The binder covered a mostly helical surface of an ArsR family transcriptional regulator from Actinomycetes, where exposed proline and leucine side chains lay among polar and positively charged ones. It was a 74-residue minibinder that laid two helices across this patch.

Target sequence: MDAEPGLAEAAQLFKVLGNESRLGLLQLIGAEPRTVGALVEATGMSQPLVSQHLRTLRQGGLVTASRAGKEVTYRLVDHHVAHVIADALIHVREPVAAESADETPSHSAQSEHKETA

Starting binder: SELSEEEVAALKERMKKLEYIEGGYANIMESLLKQIKKSPKNRKALKKKFKIVNEYAAEVFKQLNAIEEALAAQ

Here is the predicted structure of the unmutated complex.
Amino acid sequence: MDAEPGLAEAAQLFKVLGNESRLGLLQLIGAEPRTVGALVEATGMSQPLVSQHLRTLRQGGLVTASRAGKEVTYRLVDHHVAHVIADALIHVREPVAAESADETPSHSAQSEHKETA
Amino acid sequence: SELSEEEVAALKERMKKLEYIEGGYANIMESLLKQIKKSPKNRKALKKKFKIVNEYAAEVFKQLNAIEEALAAQ
């Protein structure tokens, strides 16, 4: 009953991606390679926190670090991760359209559901 | 400078322990940032706590860098 090869690694990948700060860093790095200082400035996060997240991303195989002069520059390993993030963002920003297909004549007495989805 | 095999193993073990601590501080800092977003009224107190944890995280970061430099010289 073992899982398909690669599923454990993919599950770990999603654990690494499951952090708002790391997703934000990956978006910035995916737009162009960046130094730690540039990421700190763009996000407003502290340098120790940015550096810790970059270590997690590098150990997770999502970014590489290379020297650019005296600075270390981070880049995405490949475009697959960028596509996963982009698709996830598209998905979560889409409205739930299934209910609109069951329209009824307009009534002013429509009860509202309070809660988030 | 050249390190013995035992010294390299000890540094690698210490590095793993420091990485665990670094992750713990990052988790605390992430939690504080979420609380700051949810509760603007407590922002000053929460930022003070964040600053203290950030100082500890900065020290761990310095120690990790020093170990990485020592290992890279091998």

At the outset, the binder's first helix reached the target's S21, L49, Q52, H53, R55 and Q59, while its second met S46, P48, S51, R55 and R58. All structures and binding effects here were computed, and would need confirming by experiment. Each mutant was compared with the parent sequence, meaning the best design up to that point.

## Mutant 1

A26T changed a first-helix alanine that rested against the target's Q52, and P40E a loop proline with no lasting target contact. Computationally, this binder bound far less favorably than the parent sequence, which was retained. No reliable complex emerged. Threonine's branched side chain may have fitted poorly, or losing proline may have unsettled the loop.

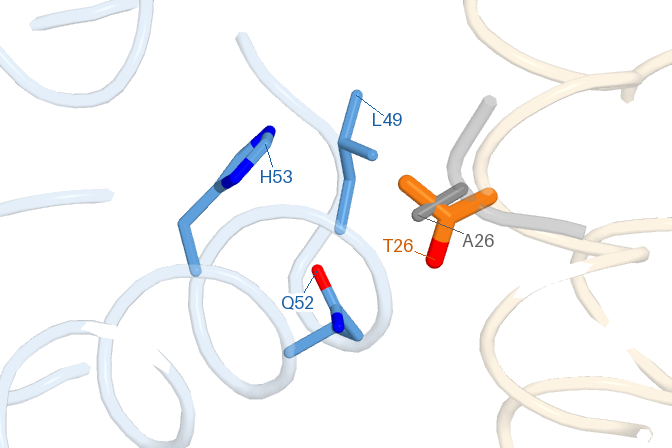
A26T near target L49, Q52 and H53, with the old side chain gray, the new one orange and target residues blue. These views use one predicted model apiece and draw its polar contacts as dashes; only those that persist from model to model count as bonds in the text.

## Mutant 2

G23N and N65D replaced residues that only grazed the target, at Q52 and R55 respectively. Predicted binding improved, and this became the parent sequence. Binder N23 hydrogen-bonded to Q52, while D65 had no persistent contact. The new bond may have helped, as may removing a flexible glycine from a helix or adding negative charge near an arginine.

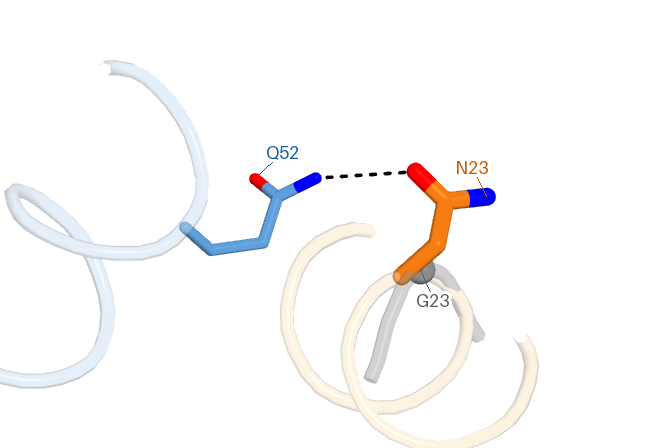
G23N beside target Q52.

## Mutant 3

F61Y added a hydroxyl to a second-helix ring lying against target S51, and E68Q neutralized a glutamate paired with target R55. Together they rendered the binder far less potent in the prediction, and were discarded. No dependable binding mode was found. Crowding by the hydroxyl and loss of the salt bridge were both plausible causes.

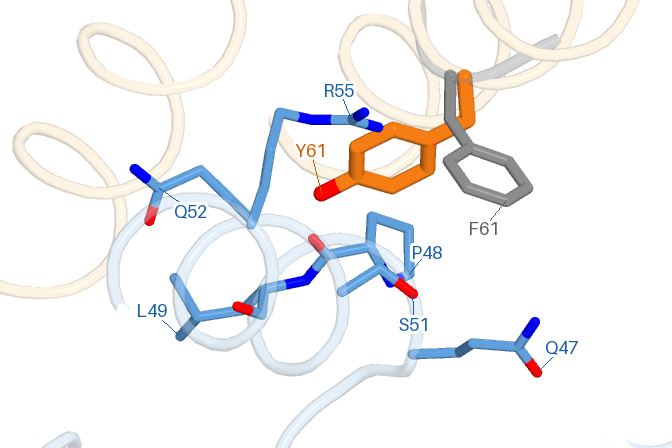
F61Y laid onto the parent's pose, with target P48, S51, Q52 and R55.

## Mutant 4

A58L, F61S and E69A all fell in the second helix, where A58 skimmed target P48, F61 leaned on S51 and E69 had no regular partner. The computed binding compared favorably with the parent's, and all three were carried forward.

Binder L58 and A57 now packed against P48, and D65 formed a salt bridge with R55. S61 lightly brushed P48, S51 and R55, as A69 did R67. Removing the ring may have let the helix settle while leucine covered the nonpolar proline, though no mutation could be credited alone.

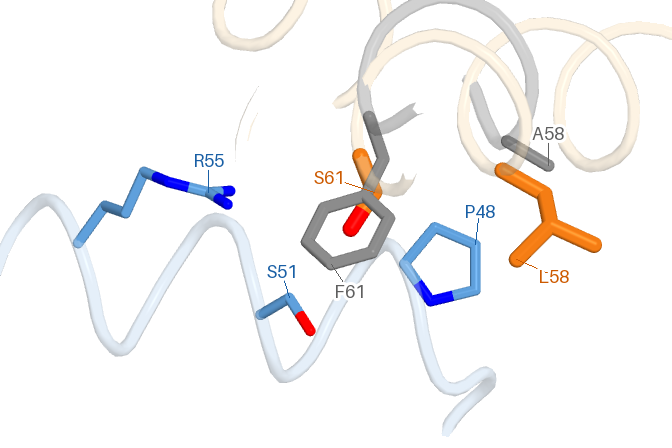
F61S and A58L with target P48, S51 and R55.

## Mutant 5

E19N and E22S removed charge from the first helix. Binder E19 had hydrogen-bonded to target Q59, and E22 had lain against Q52 and R55, forming a salt bridge with the latter. Predicted binding improved, making this the parent sequence.

Binder N19 hydrogen-bonded to Q52 and Q59, and S22 both bonded to and packed on Q52, while N23 lost its bond there. Binder S61 gained packing on P48 and hydrogen bonding to R55, and A72 met R67. Short polar groups apparently suited the glutamines, whose amides both donate and accept hydrogen bonds, and may have freed R55 for the second helix.

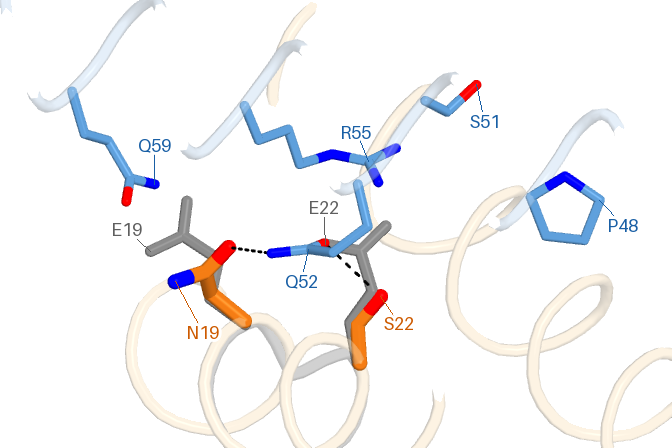
E22S and E19N with target Q52, R55 and Q59.

## Mutant 6

A26T enlarged the alanine against target Q52, and S61E replaced the serine that touched P48 and hydrogen-bonded to R55. The pair made the binder less potent in the model, so the parent stood. Binder T26 shifted its packing to L49, E61 contacted P48, S51 and Q52 and paired with R55, and A72 left R67. Despite the new salt bridge, the larger side chains may have disturbed a close fit.

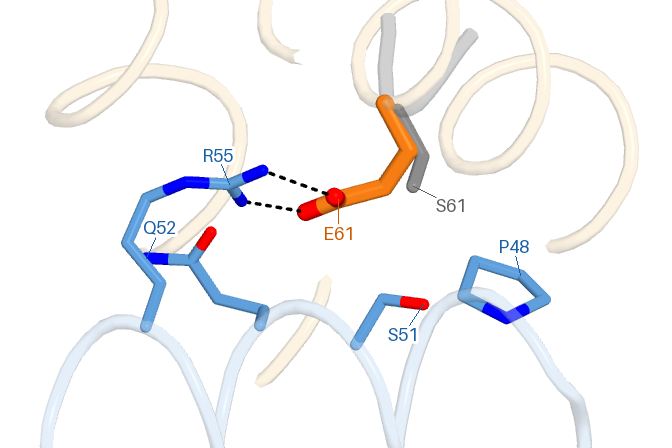
S61E among target P48, S51, Q52 and R55.

## Mutant 7

N19E restored glutamate where the binder's asparagine bridged target Q52 and Q59, and E68Q removed the charge that engaged R55 and R58. Computationally, this mutant bound less well and was dropped. Binder E19 kept only the Q59 bond, Q68 scarcely reached the arginines, and packing by S22 and A72 was lost. A carboxylate cannot donate hydrogen bonds, nor an amide form salt bridges, so both changes probably cost something.

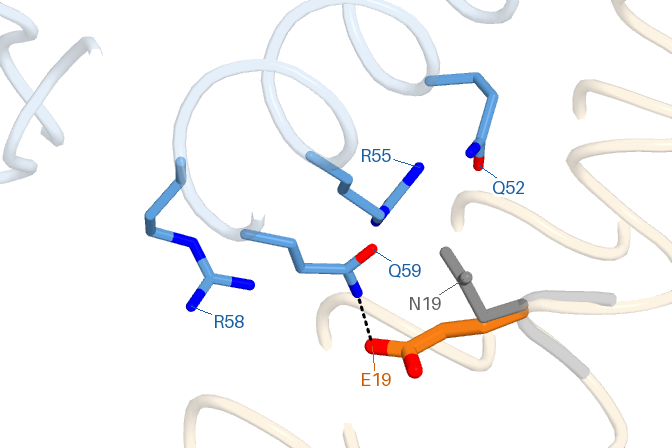
N19E with target Q52, R55 and Q59.

## Mutant 8

L33I altered a leucine at the fringe of target L49, and L58F the leucine covering P48. Predicted binding held about level, and the parent was kept. Binder I33 remained marginal and F58 still covered P48, suggesting that a ring could do the leucine's job without adding much.

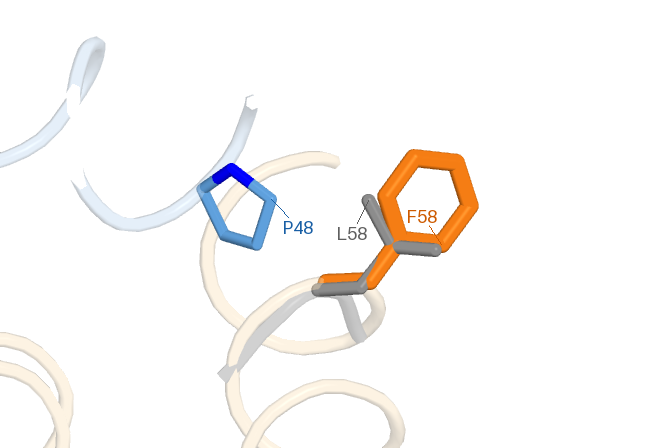
L58F against target P48.

## Mutant 9

A26D, E30D and N54D introduced three aspartates. Binder A26 had rested on target Q52; E30 had hydrogen-bonded to S21 and H53 while lying against L49 and H53; N54 had bonded to S46 and packed on P48. The mutations left the binder far less potent by prediction and were rejected. No trustworthy complex was obtained. Charge beside nonpolar P48 and L49 may have been costly, as may the shorter reach at position 30.

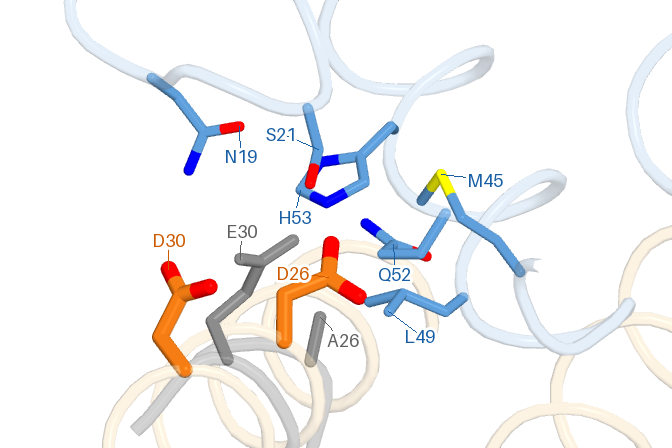
E30D and A26D laid onto the parent's pose, with target S21, L49, Q52 and H53.

## Mutant 10

S22E and S61V replaced the serines that hydrogen-bonded to target Q52 and R55 respectively. The computed binding compared unfavorably with the parent's, so neither was kept. Binder E22 regained its salt bridge to R55, but neither it nor N19 bonded to Q52. V61 packed on P48 and S51 without bonding to R55, and A72 left R67. The small hydroxyls seemed more useful than extra charge or nonpolar bulk.

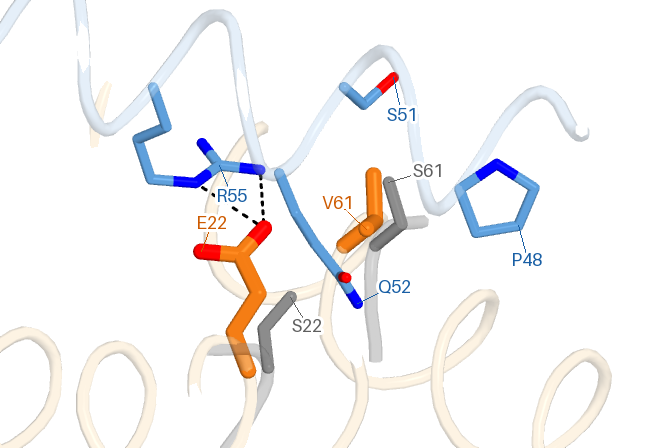
S61V and S22E with target P48, S51, Q52 and R55.

## Mutant 11

D65G removed a carboxylate paired with target R55, and E68D shortened one paired with R55 and R58. Predicted binding worsened, and the parent remained. Binder D68 still engaged the arginines, but G65 hardly touched R55, S61 lost its hydrogen bonding there, and A72 lost R67. D65 may have helped position R55, although glycine could also have loosened the helix.

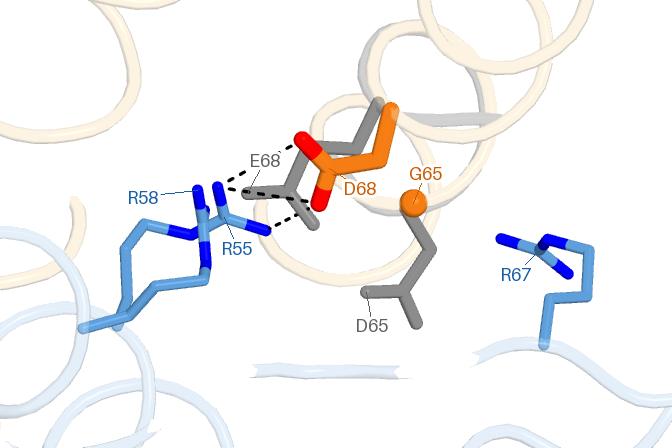
E68D and D65G with target R55, R58 and R67.

## Mutant 12

S22E, N23E and E30D changed the first helix, where S22 bonded to target Q52, N23 grazed Q52 and T56, and E30 bonded to S21 and H53. They rendered the binder far less potent in the calculation and were set aside.

New salt bridges joined binder E22, E23 and K34 to target R55, R22 and E20 respectively, and binder D30 kept the original hydrogen bonds while adding target N19. However, D30 no longer packed on L49 or H53, binder N19 and A26 lost their hold on Q52, and N54 lost its bond to S46. The binder seemed to have shifted, trading close fit for peripheral charge pairs.

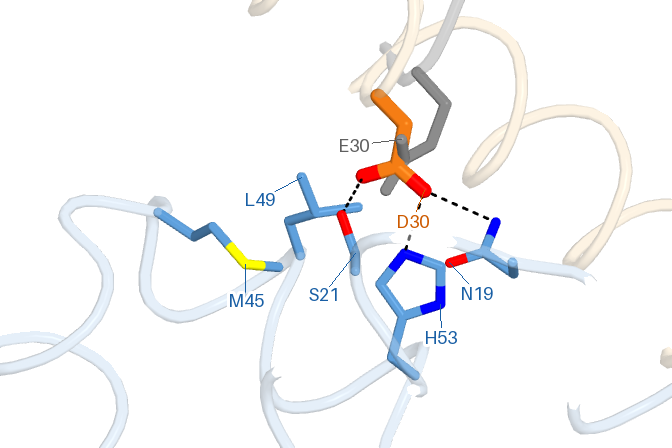
E30D with target N19, S21, L49 and H53.

## Mutant 13

A26I and L64F enlarged the residues lying against target Q52 and R55 respectively. Computationally, the mutant bound less favorably and was not kept. Binder I26 reached L49 as well as Q52, N23 engaged Q52, and F64 stayed on R55. Yet S61 lost its P48 packing and backbone hydrogen bond to R55, and E68 its R55 salt bridge, suggesting that added bulk disturbed the arginine's surroundings.

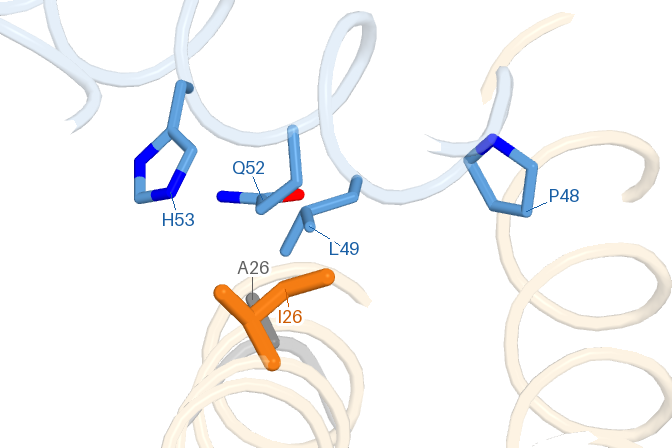
A26I with target P48, L49, Q52 and H53.

## Mutant 14

N19T, L58A and S61E replaced the binder's link to target Q52 and Q59, its leucine on P48, and its serine bonded to R55. Predicted binding worsened, leaving the parent in place. Binder T19 only brushed R55 and Q59, and S22 let go of Q52, although N23 bonded there. A58 still touched P48 but A57 did not, and E61 again paired with R55. That salt bridge apparently could not offset the combined losses.

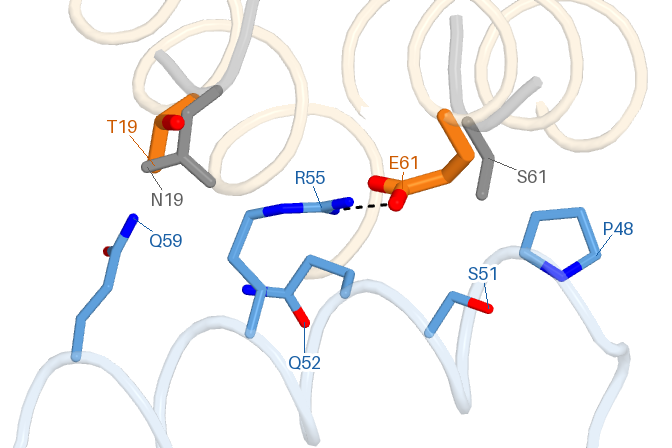
S61E and N19T with target P48, Q52, R55 and Q59.

## Mutant 15

Y20E changed a binder tyrosine with no sustained target contact, and A69K an alanine just within reach of target R67. They left predicted potency about the same, and the parent was retained. Binder E20 stayed clear of the target and K69 remained marginal. A72 lost its packing on R67, so that contact was probably of minor importance.

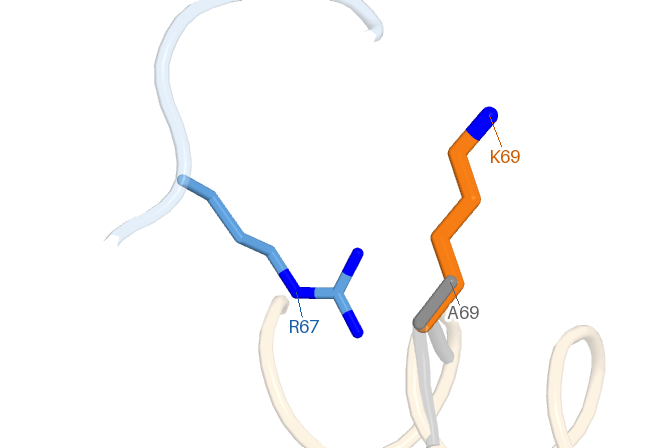
A69K near target R67.

## Mutant 16

F50L replaced a phenylalanine that skimmed target S46, and L64F the leucine against R55. This binder was computed to bind less well than the parent and was dropped. L50 had no stable contact, while F64 stayed on R55. Binder S22 gained a bond to R55 and ceded its Q52 packing to N23. As in mutant 13, R55 lost the S61 backbone bond and the E68 salt bridge, which pointed toward the shared phenylalanine.

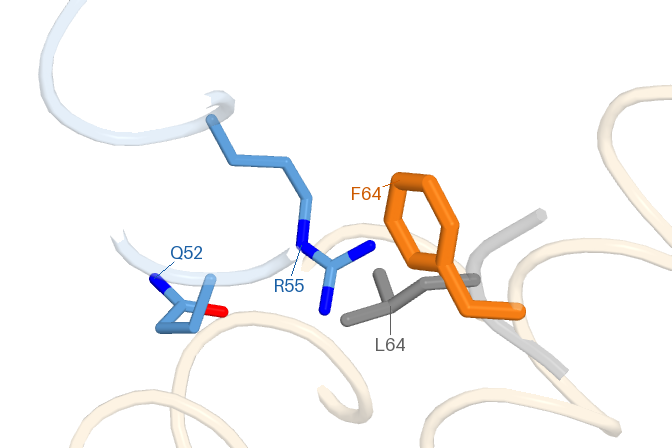
L64F with target Q52 and R55.

## Mutant 17

N19E and S61F restored starting residues at the positions bonded to target Q52 and Q59, and to R55, respectively. Predicted binding worsened greatly, and neither was kept. Binder E19 turned to pair with R55, while F61 packed on P48, S51 and Q52. The D65 salt bridge disappeared, as did packing by S22 and A72. The ring probably crowded the center of the interface while E19 competed for R55.

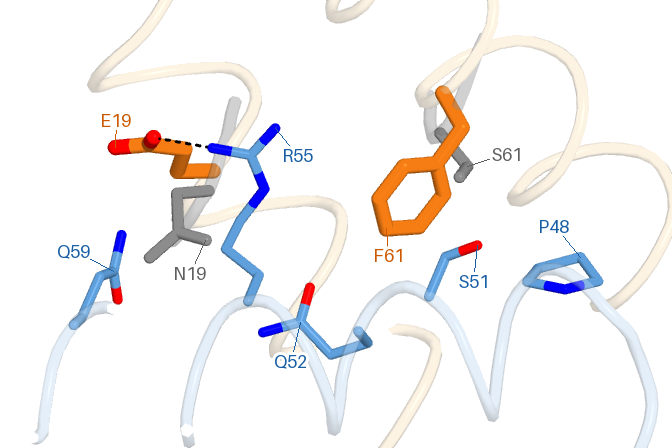
S61F and N19E with target P48, S51, Q52, R55 and Q59.

## What this target wants from a binder

The best design was mutant 5, carrying E19N, E22S, G23N, A58L, F61S, N65D and E69A. It was predicted to bind far better than the starting binder, with a confidently modelled interface.

Final binder: SELSEEEVAALKERMKKLNYISNGYANIMESLLKQIKKSPKNRKALKKKFKIVNEYALEVSKQLDAIEAALAAQ

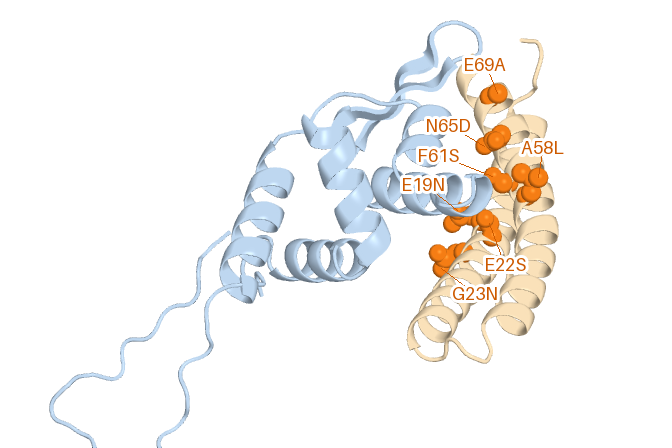
The final complex, with the target pale blue, the binder pale orange and side chains that differ from the start as orange spheres.

Because mutations always came in groups, the preferences of single positions remain inferences. On the binder's first helix, the predictions favored short, neutral hydrogen-bonding residues at 19 and 22 for target Q52 and Q59, alanine at 26, and a full-length glutamate at 30 for S21, L49 and H53. Binder M29 on L49, never varied, completed that side.

On the second helix, they favored N54 bonded to target S46, with A57 and a sizeable nonpolar residue at 58 covering P48. Target R55 was best served by serine at 61, leucine at 64 and carboxylates at 65 and 68, the last also reaching R58.

The predictions argued against larger residues at binder positions 26, 61 and 64, against losing the charges at 65 and 68, and against glutamates at 19 and 22, where extra salt bridges came at the expense of hydrogen bonds to target Q52.